The target was a DUF1653 domain-containing protein from Hallerella.

Target sequence: MENNRSVQLHRIYRHFKGKYYATLALIVNAENDEPMELYKALYGEGKLYVRTVNNFLTEVDKIKYPTAKQFYRFEVVEDFEK

Starting nanobody (VHH), numbered sequentially along the chain: QVQLQESGGGLVQAGGSLRLSCAASERISNLYAMGWFRQGPGKEREFAAAIDLFLPRTYYADSVKGRFTISRDNDKNTVYLQMNSLKPDDTAVYYCAATKKYWLNPGYLVPNYDYWGQGTQVTVSS

This is the structural model for those sequences.
């Protein structure tokens, strides 16, 4: 099993709390040169968010969310067609 | 579909230098990493060098560190591998690889790369 994960752009991701997002771009935080993922909510007003790539790819905290069914906080949706 | 074409291979004496080129069919600014892997006679394909095309980072196998330098020319959609102080053990087919996925650690893993060239032979004599 590989622990190395990637961000795929222009894909739909499911957040473990059940909401869906579209990945739009990789950007650089000018203050520290860290790669950030820019993504858009597919609900409500379509708000834009950023997180570090590392944070975007992290696992669900199973201590805080012991009943979560998803292993990763964001997982790419393979069969979603819109 | 990214197509990759290697060039610059050939026969060289030990201690010599070669520069490999890998031309991409689209702008390398649309790729997140490119790398060089090599396969010697009877061996598995192994990592040699990689460049993160989004951030200014390079990665090298221990066996080539200090002797090989990977670089890019965005205008020519090309990545280069400058190979100095060549040894007979460097004899291999050298493959260029690329990915459109952003990997936290793209470097050395063959499965991280989606596009591959056909390879160029490097032979180091004596």
């Amino acid at each position: 099993m590989e622990n190395n994960r990637s961000v795929q752009l222009h894909r739909i991701y499911r957040h473990f709390k059940g909401k869906y997002y579209a990945t739009l771009a990789l950007i650089v935080n000018a203050e520290n040169d860290e790669p950030m993922e820019l993504y858009k909510a597919l609900y409500g007003e379509g708000k834009l968010y950023v997180r570090t790539v590392n944070n975007f790819l992290t696992e669900v905290d199973k201590i805080k969310y012991p009943t979560a069914k998803q292993f990763y906080r964001f997982e790419v949706v393979e069969d979603f067609e819109k | 579909q990214v197509q990759l074409q290697e060039s610059g291979g050939g026969l060289v004496q030990a201690g010599g230098s070669l520069r490999l080129s890998c031309a991409a069919s689209e702008r390398i600014s649309n790729l997140y990493a490119m790398g060089w892997f090599r396969q010697g006679p009877g061996k598995e394909r192994e990592f040699a060098a990689a460049i993160d095309l989004f951030l200014p980072r390079t990665y090298y196998a221990d066996s080539v560190k200090g002797r090989f330098t990977i670089s890019r020319d965005n205008d020519k959609n090309t990545v280069y591998l400058q190979m100095n102080s060549l040894k007979p053990d460097d004899t291999a087919v050298y493959y260029c690889a690329a990915t459109k996925k952003y990997w936290l650690n793209p470097g050395y893993l063959v499965p991280n790369y989606d596009y591959w060239g056909q390879g160029t032979q490097v032979t180091v004599s004596s």

All target–binder structures were computed models, and every outcome drawn from them was a prediction rather than a measurement.

## Candidate 1: Y32L

The CDR1 mutation Y32L ranked far higher than the starting design and became the baseline. Tyr32 had rested against target Leu9 and Leu26, whereas Leu32 met only Leu26. Since the gain came with no new partner, a compact aliphatic side chain may simply have fitted this hydrophobic spot better than a bulky phenol.

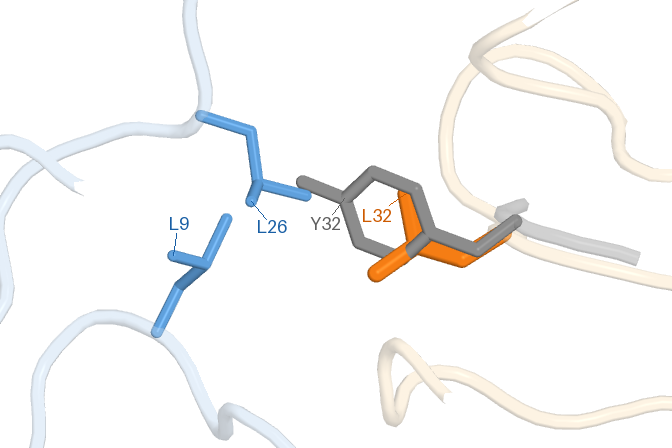
Y32L beside target Leu9 and Leu26, with the old side chain in gray, the new one in orange and target residues in blue. Each close-up shows one of several predicted models, with close polar atoms joined by dashes; some don't hold up in repeat predictions, and the text doesn't count them.

## Candidate 2: K101W

In CDR3, K101W underperformed the baseline in silico by a wide margin and was discarded. Lys101 had lain against Gln8 in a target loop, but the tryptophan variant could not be placed reliably on the target. A large, rigid indole probably suited this polar neighbor less well than the flexible lysine.

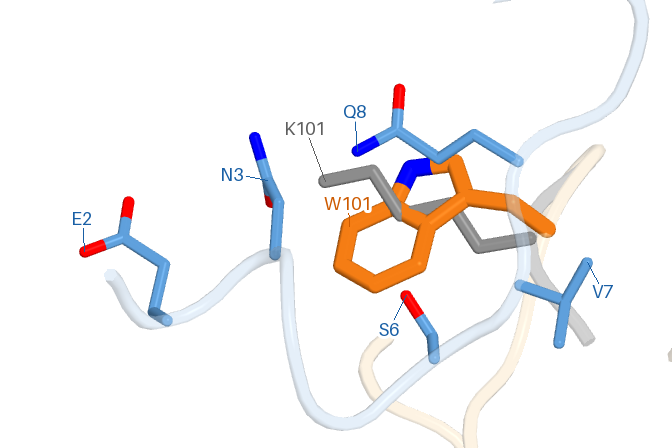
K101W laid onto the earlier design's pose, with target Ser6, Val7 and Gln8.

## Candidate 3: L32N and Y102T

Together, L32N in CDR1 and Y102T in CDR3 were expected to hurt binding severely, and neither was kept. Leu32 and Tyr102 had both touched target Leu26. Tyr102 had also contacted target Pro35 and Val53 and formed a backbone-to-backbone hydrogen bond with Val7. The variant gave no dependable binding geometry. Smaller, polar residues may have left this hydrophobic patch poorly covered, although their effects could not be separated.

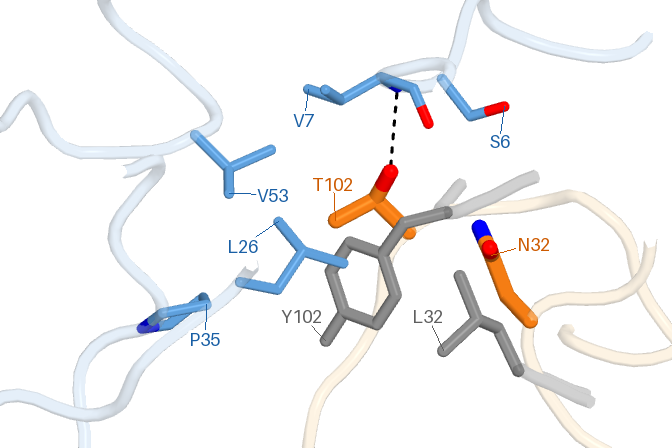
L32N and Y102T with target Val7, Leu26, Pro35 and Val53.

## Candidate 4: Y102I

With Y102I alone, the design ranked far lower than the baseline, so Tyr102 stayed. The tyrosine's contacts with target Val7, Leu26, Pro35 and Val53 gave way to an uncertain placement of the binder. Hydrophobicity was apparently not enough, perhaps because the short, β-branched isoleucine could not span the surface covered by the ring.

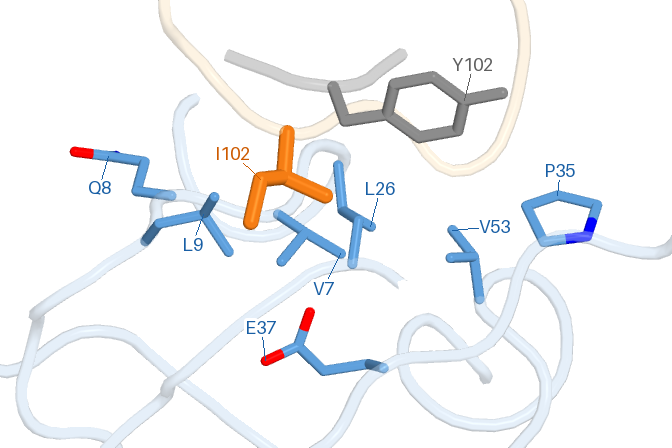
Y102I superimposed on the earlier design's pose, among target Val7, Leu26, Pro35 and Val53.

## Candidate 5: L32F and L55F

Pairing L32F with the CDR2 mutation L55F produced a candidate that greatly underperformed in silico, and both leucines were retained. Leu32 had leaned on target Leu26 and Leu55 on target Pro35, while the new complex was too uncertain to interpret. The phenyl rings may have been too bulky at one site or both.

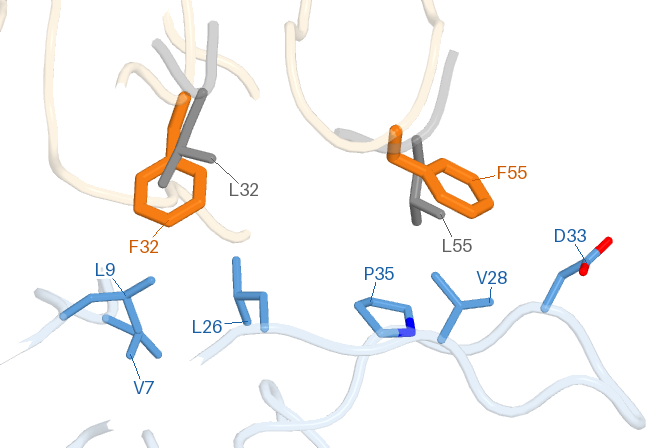
L32F and L55F with target Leu9, Leu26, Val28 and Pro35.

## Candidate 6: W103Y

The CDR3 mutation W103Y outperformed the baseline in silico and was carried forward alongside Y32L. Trp103 had lain along target Arg5 and Ser6, and Tyr103 kept only the Ser6 contact in this model. A smaller ring bearing a hydroxyl might have suited this polar loop, but the contacts alone did not explain the gain.

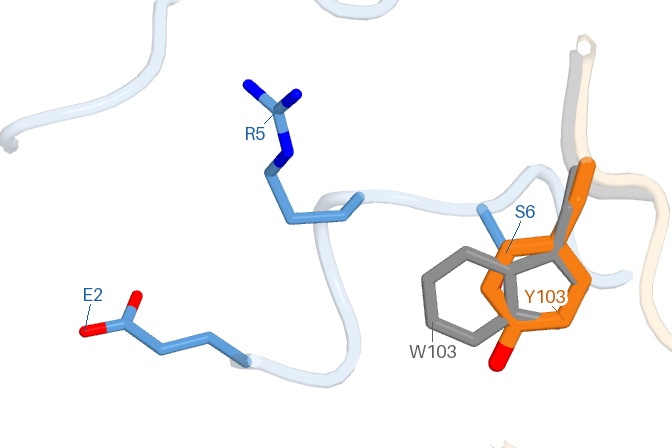
W103Y with target Glu2, Arg5 and Ser6.

## Candidate 7: R57K

R57K, in CDR2, ranked about level with the baseline and was not adopted. Neither arginine nor lysine engaged the target consistently, and the exchange preserved the positive charge, which probably left the interface much as it was.

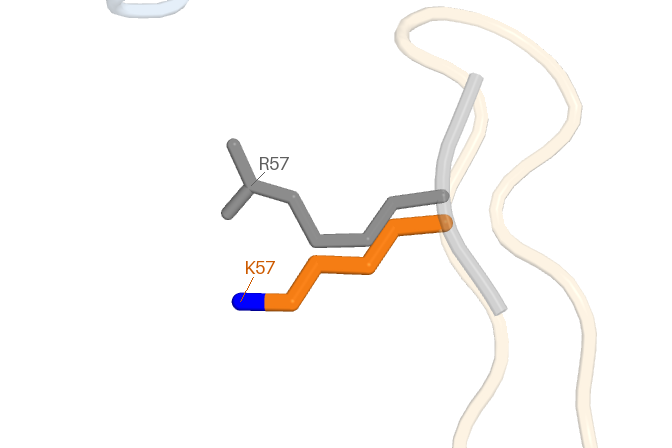
R57K, with no target residue near enough to be drawn.

## Candidate 8: Y102L

Y102L was expected to hurt binding greatly and was rejected. Whereas Tyr102 had bridged target Leu26, Pro35 and Val53, the leucine variant had no trustworthy position on the target. Leucine lacks β-branching, so the poor showing of both leucine and isoleucine pointed instead to the loss of tyrosine's long, flat side chain. That ring may also have steadied the backbone for its hydrogen bond to target Val7.

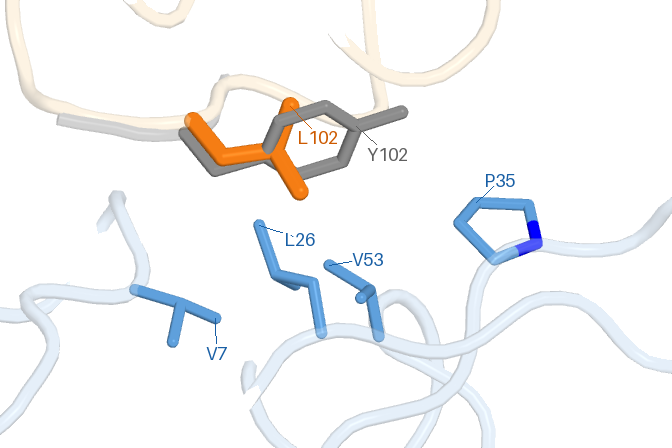
Y102L laid onto the earlier design's pose, with target Val7, Leu26, Pro35 and Val53.

## Candidate 9: L55P

The candidate carrying L55P ranked far lower, leaving the baseline unchanged. Leu55 had sat against target Pro35, and no reliable arrangement emerged for the variant. Proline has a shorter reach and restricts the backbone, so it may have removed that nonpolar contact, distorted CDR2, or both.

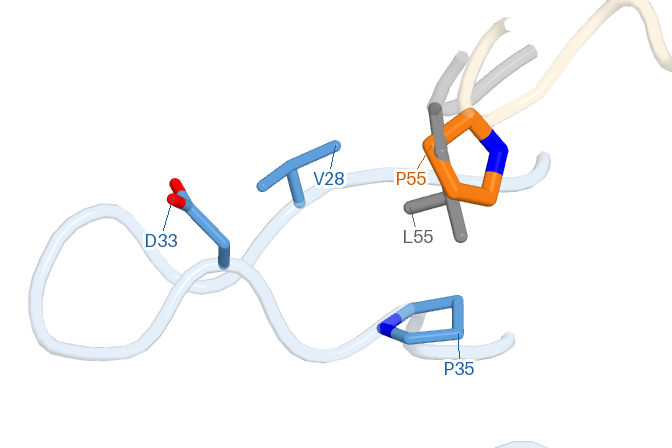
L55P with target Val28, Asp33 and Pro35.

## Candidate 10: L104F

L104F, in CDR3, underperformed heavily in silico and was set aside. Leu104 had nestled against Val53 and Asn54 in a target helix, but Phe104 reached only Asn54. The flat ring seemingly could not reproduce the branched leucine's hydrophobic fit against Val53.

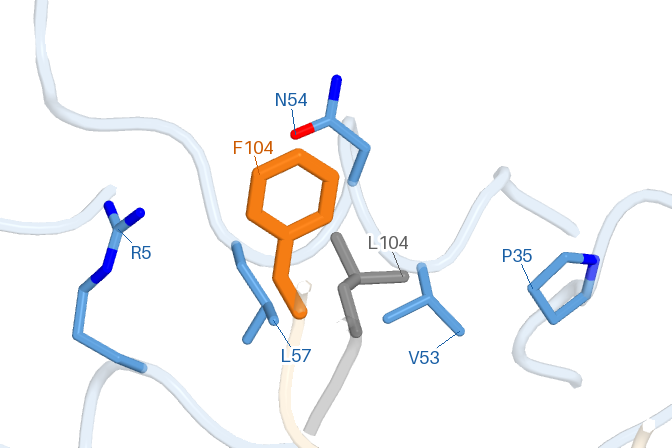
L104F with target Val53, Asn54 and Leu57.

## Candidate 11: L32W

Introducing L32W left the design ranked far lower than the baseline, and Leu32 remained. Trp32 touched target Leu9 in addition to Leu26, just as the original tyrosine had. Both aromatic residues thus reached more of the target yet fared much worse than leucine, suggesting that shape mattered more here than breadth of contact.

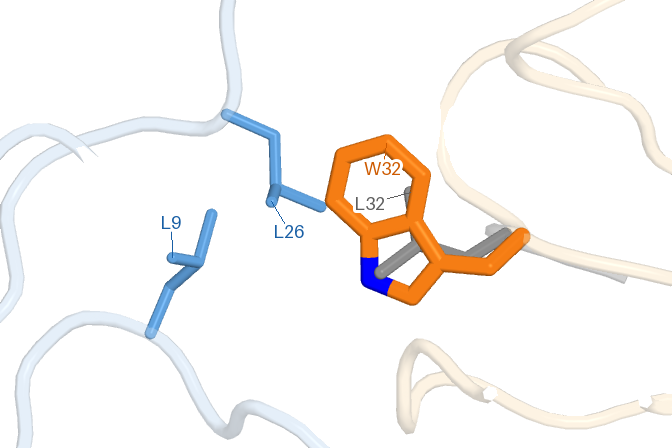
L32W beside target Leu9 and Leu26.

## Candidate 12: P56D and P111D

The combination of P56D in CDR2 and P111D in CDR3 was expected to help, and both mutations joined the baseline. Neither position held a persistent target contact before or after, so the contacts offered no explanation. Altered loop flexibility or added negative charge could have acted indirectly, and neither mutation could be credited alone.

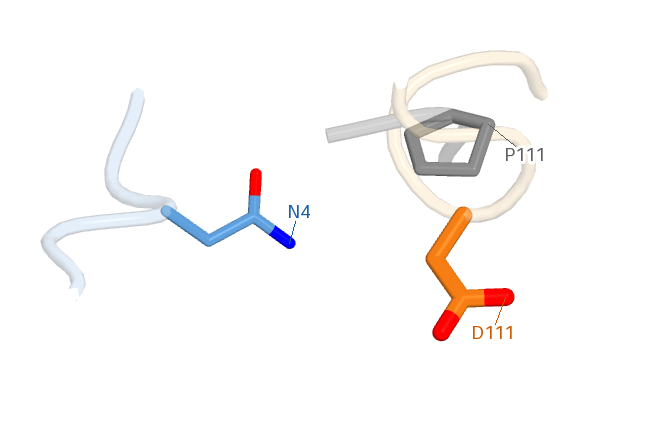
P111D with target Asn4, the old binder laid onto the new pose.

## Candidate 13: L109G

The CDR3 mutation L109G performed on a par with the new baseline in silico and was not kept. Leu109 had contacted target Asn4, an interaction that glycine gave up. Elsewhere, binder Arg57 gained a hydrogen bond to the backbone of target Asp33. These changes may have offset each other, or both may have mattered little.

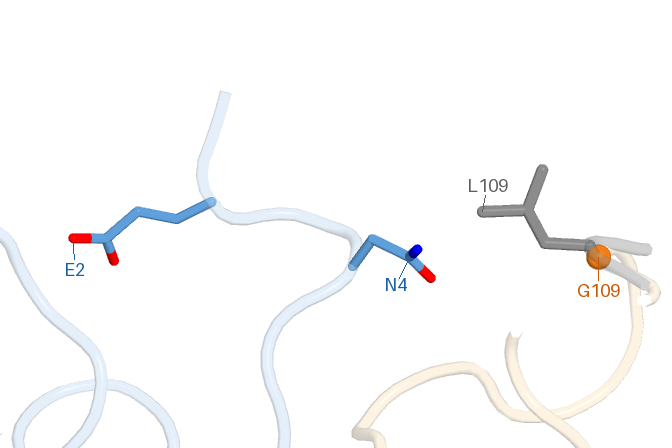
L109G with target Glu2 and Asn4.

## Candidate 14: N112K

N112K, also in CDR3, ranked lower than the baseline and was dropped. Asn112 had only grazed target Asn4, while Lys112 formed a salt bridge with target Glu2 and a hydrogen bond to the backbone of Asn3. These added contacts did not account for the decline. Possibly, polar bonds near a chain end repaid too little of the cost of shedding water and losing mobility.

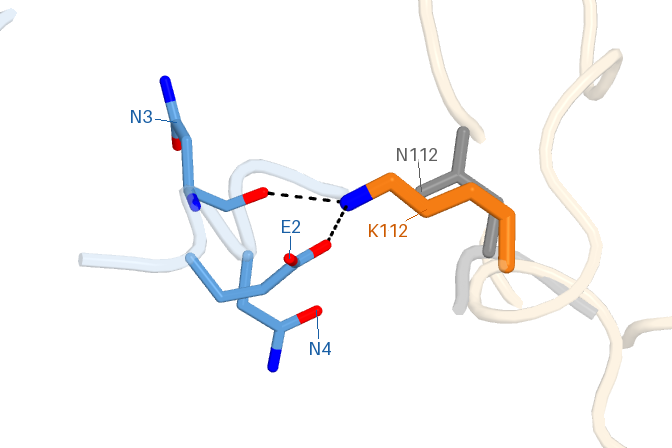
N112K with target Glu2, Asn3 and Asn4.

## Candidate 15: Y108G

Y108G was expected to hurt binding substantially, so the baseline stood. Tyr108, in CDR3, had made no sustained contact with the target, and Gly108 merely brushed target Asn4. With no lost contact to explain the result, one plausible reading was that tyrosine supported the shape of CDR3 and that flexible glycine loosened it.

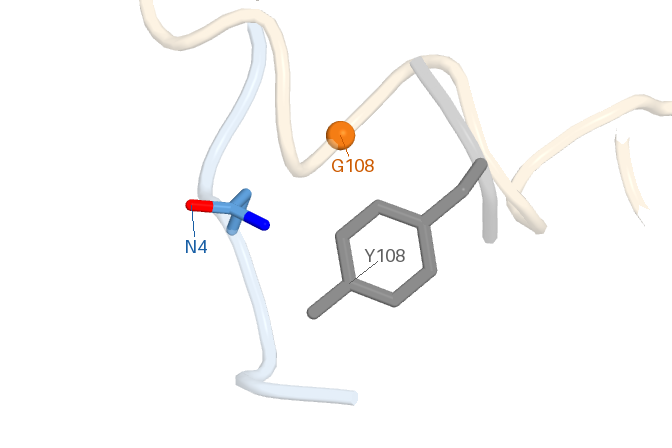
Y108G with target Asn4, the old binder superimposed on the new pose.

## Candidate 16: I28L

In CDR1, I28L was expected neither to help nor to hurt appreciably, and it was not carried forward. Neither residue maintained contact with the target, and exchanging two hydrophobic isomers presumably disturbed the loop very little.

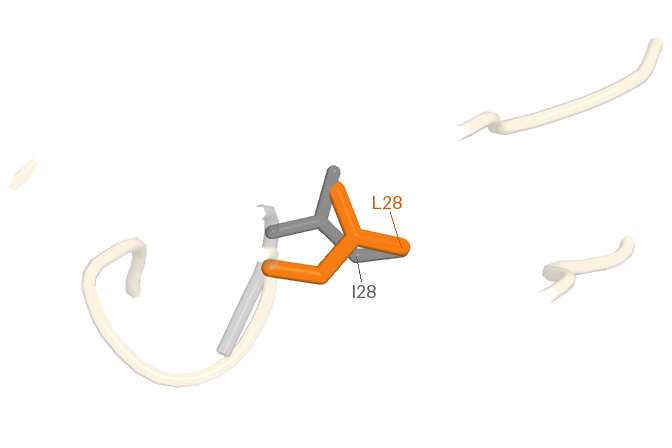
I28L, with no target residue close enough to appear.

## The final design and the target's preferences

The best design overall was candidate 12, which carried Y32L, P56D, W103Y and P111D. It ranked far higher than the starting nanobody, and its interface was predicted with moderate confidence.

Final sequence: QVQLQESGGGLVQAGGSLRLSCAASERISNLLAMGWFRQGPGKEREFAAAIDLFLDRTYYADSVKGRFTISRDNDKNTVYLQMNSLKPDDTAVYYCAATKKYYLNPGYLVDNYDYWGQGTQVTVSS

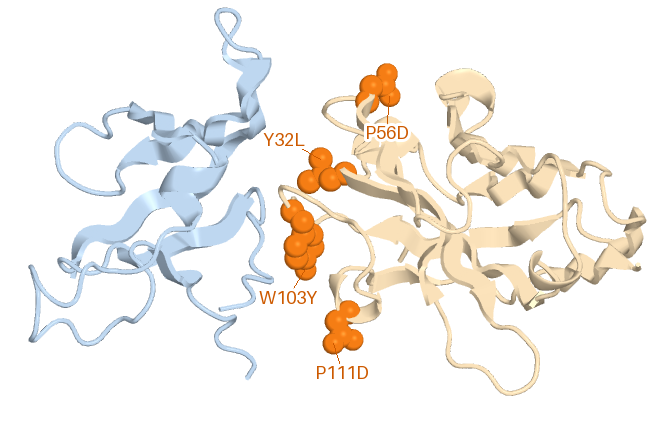
The whole final complex, with the target in pale blue, the binder in pale orange and side chains that differ from the start as orange spheres.

The predictions favored a binder that closely fitted the hydrophobic surface around target Leu26, Pro35 and Val53. Binder Tyr102 spanned that surface while bonding through its backbone to target Val7, and leucine was the preferred residue among those tried at binder positions 32, 55 and 104. Binder Phe54 covered target Leu26, Ile27, Val28 and Pro35, although it was never varied. Along the target loop from Asn4 to Gln8, the models preferred the binder's flexible Lys101 and modestly sized aromatic Tyr103 to tryptophan. Away from direct contact, they favored keeping Tyr108 and introducing Asp56 and Asp111 as a pair.

The binder changes disfavored by the predictions were aliphatic residues at 102, large rings at 32, 101 or 104, proline at 55, glycine at 108 and lysine at 112. On this modeled surface, a well-matched side-chain shape appeared to count for more than added bulk or extra polar bonds.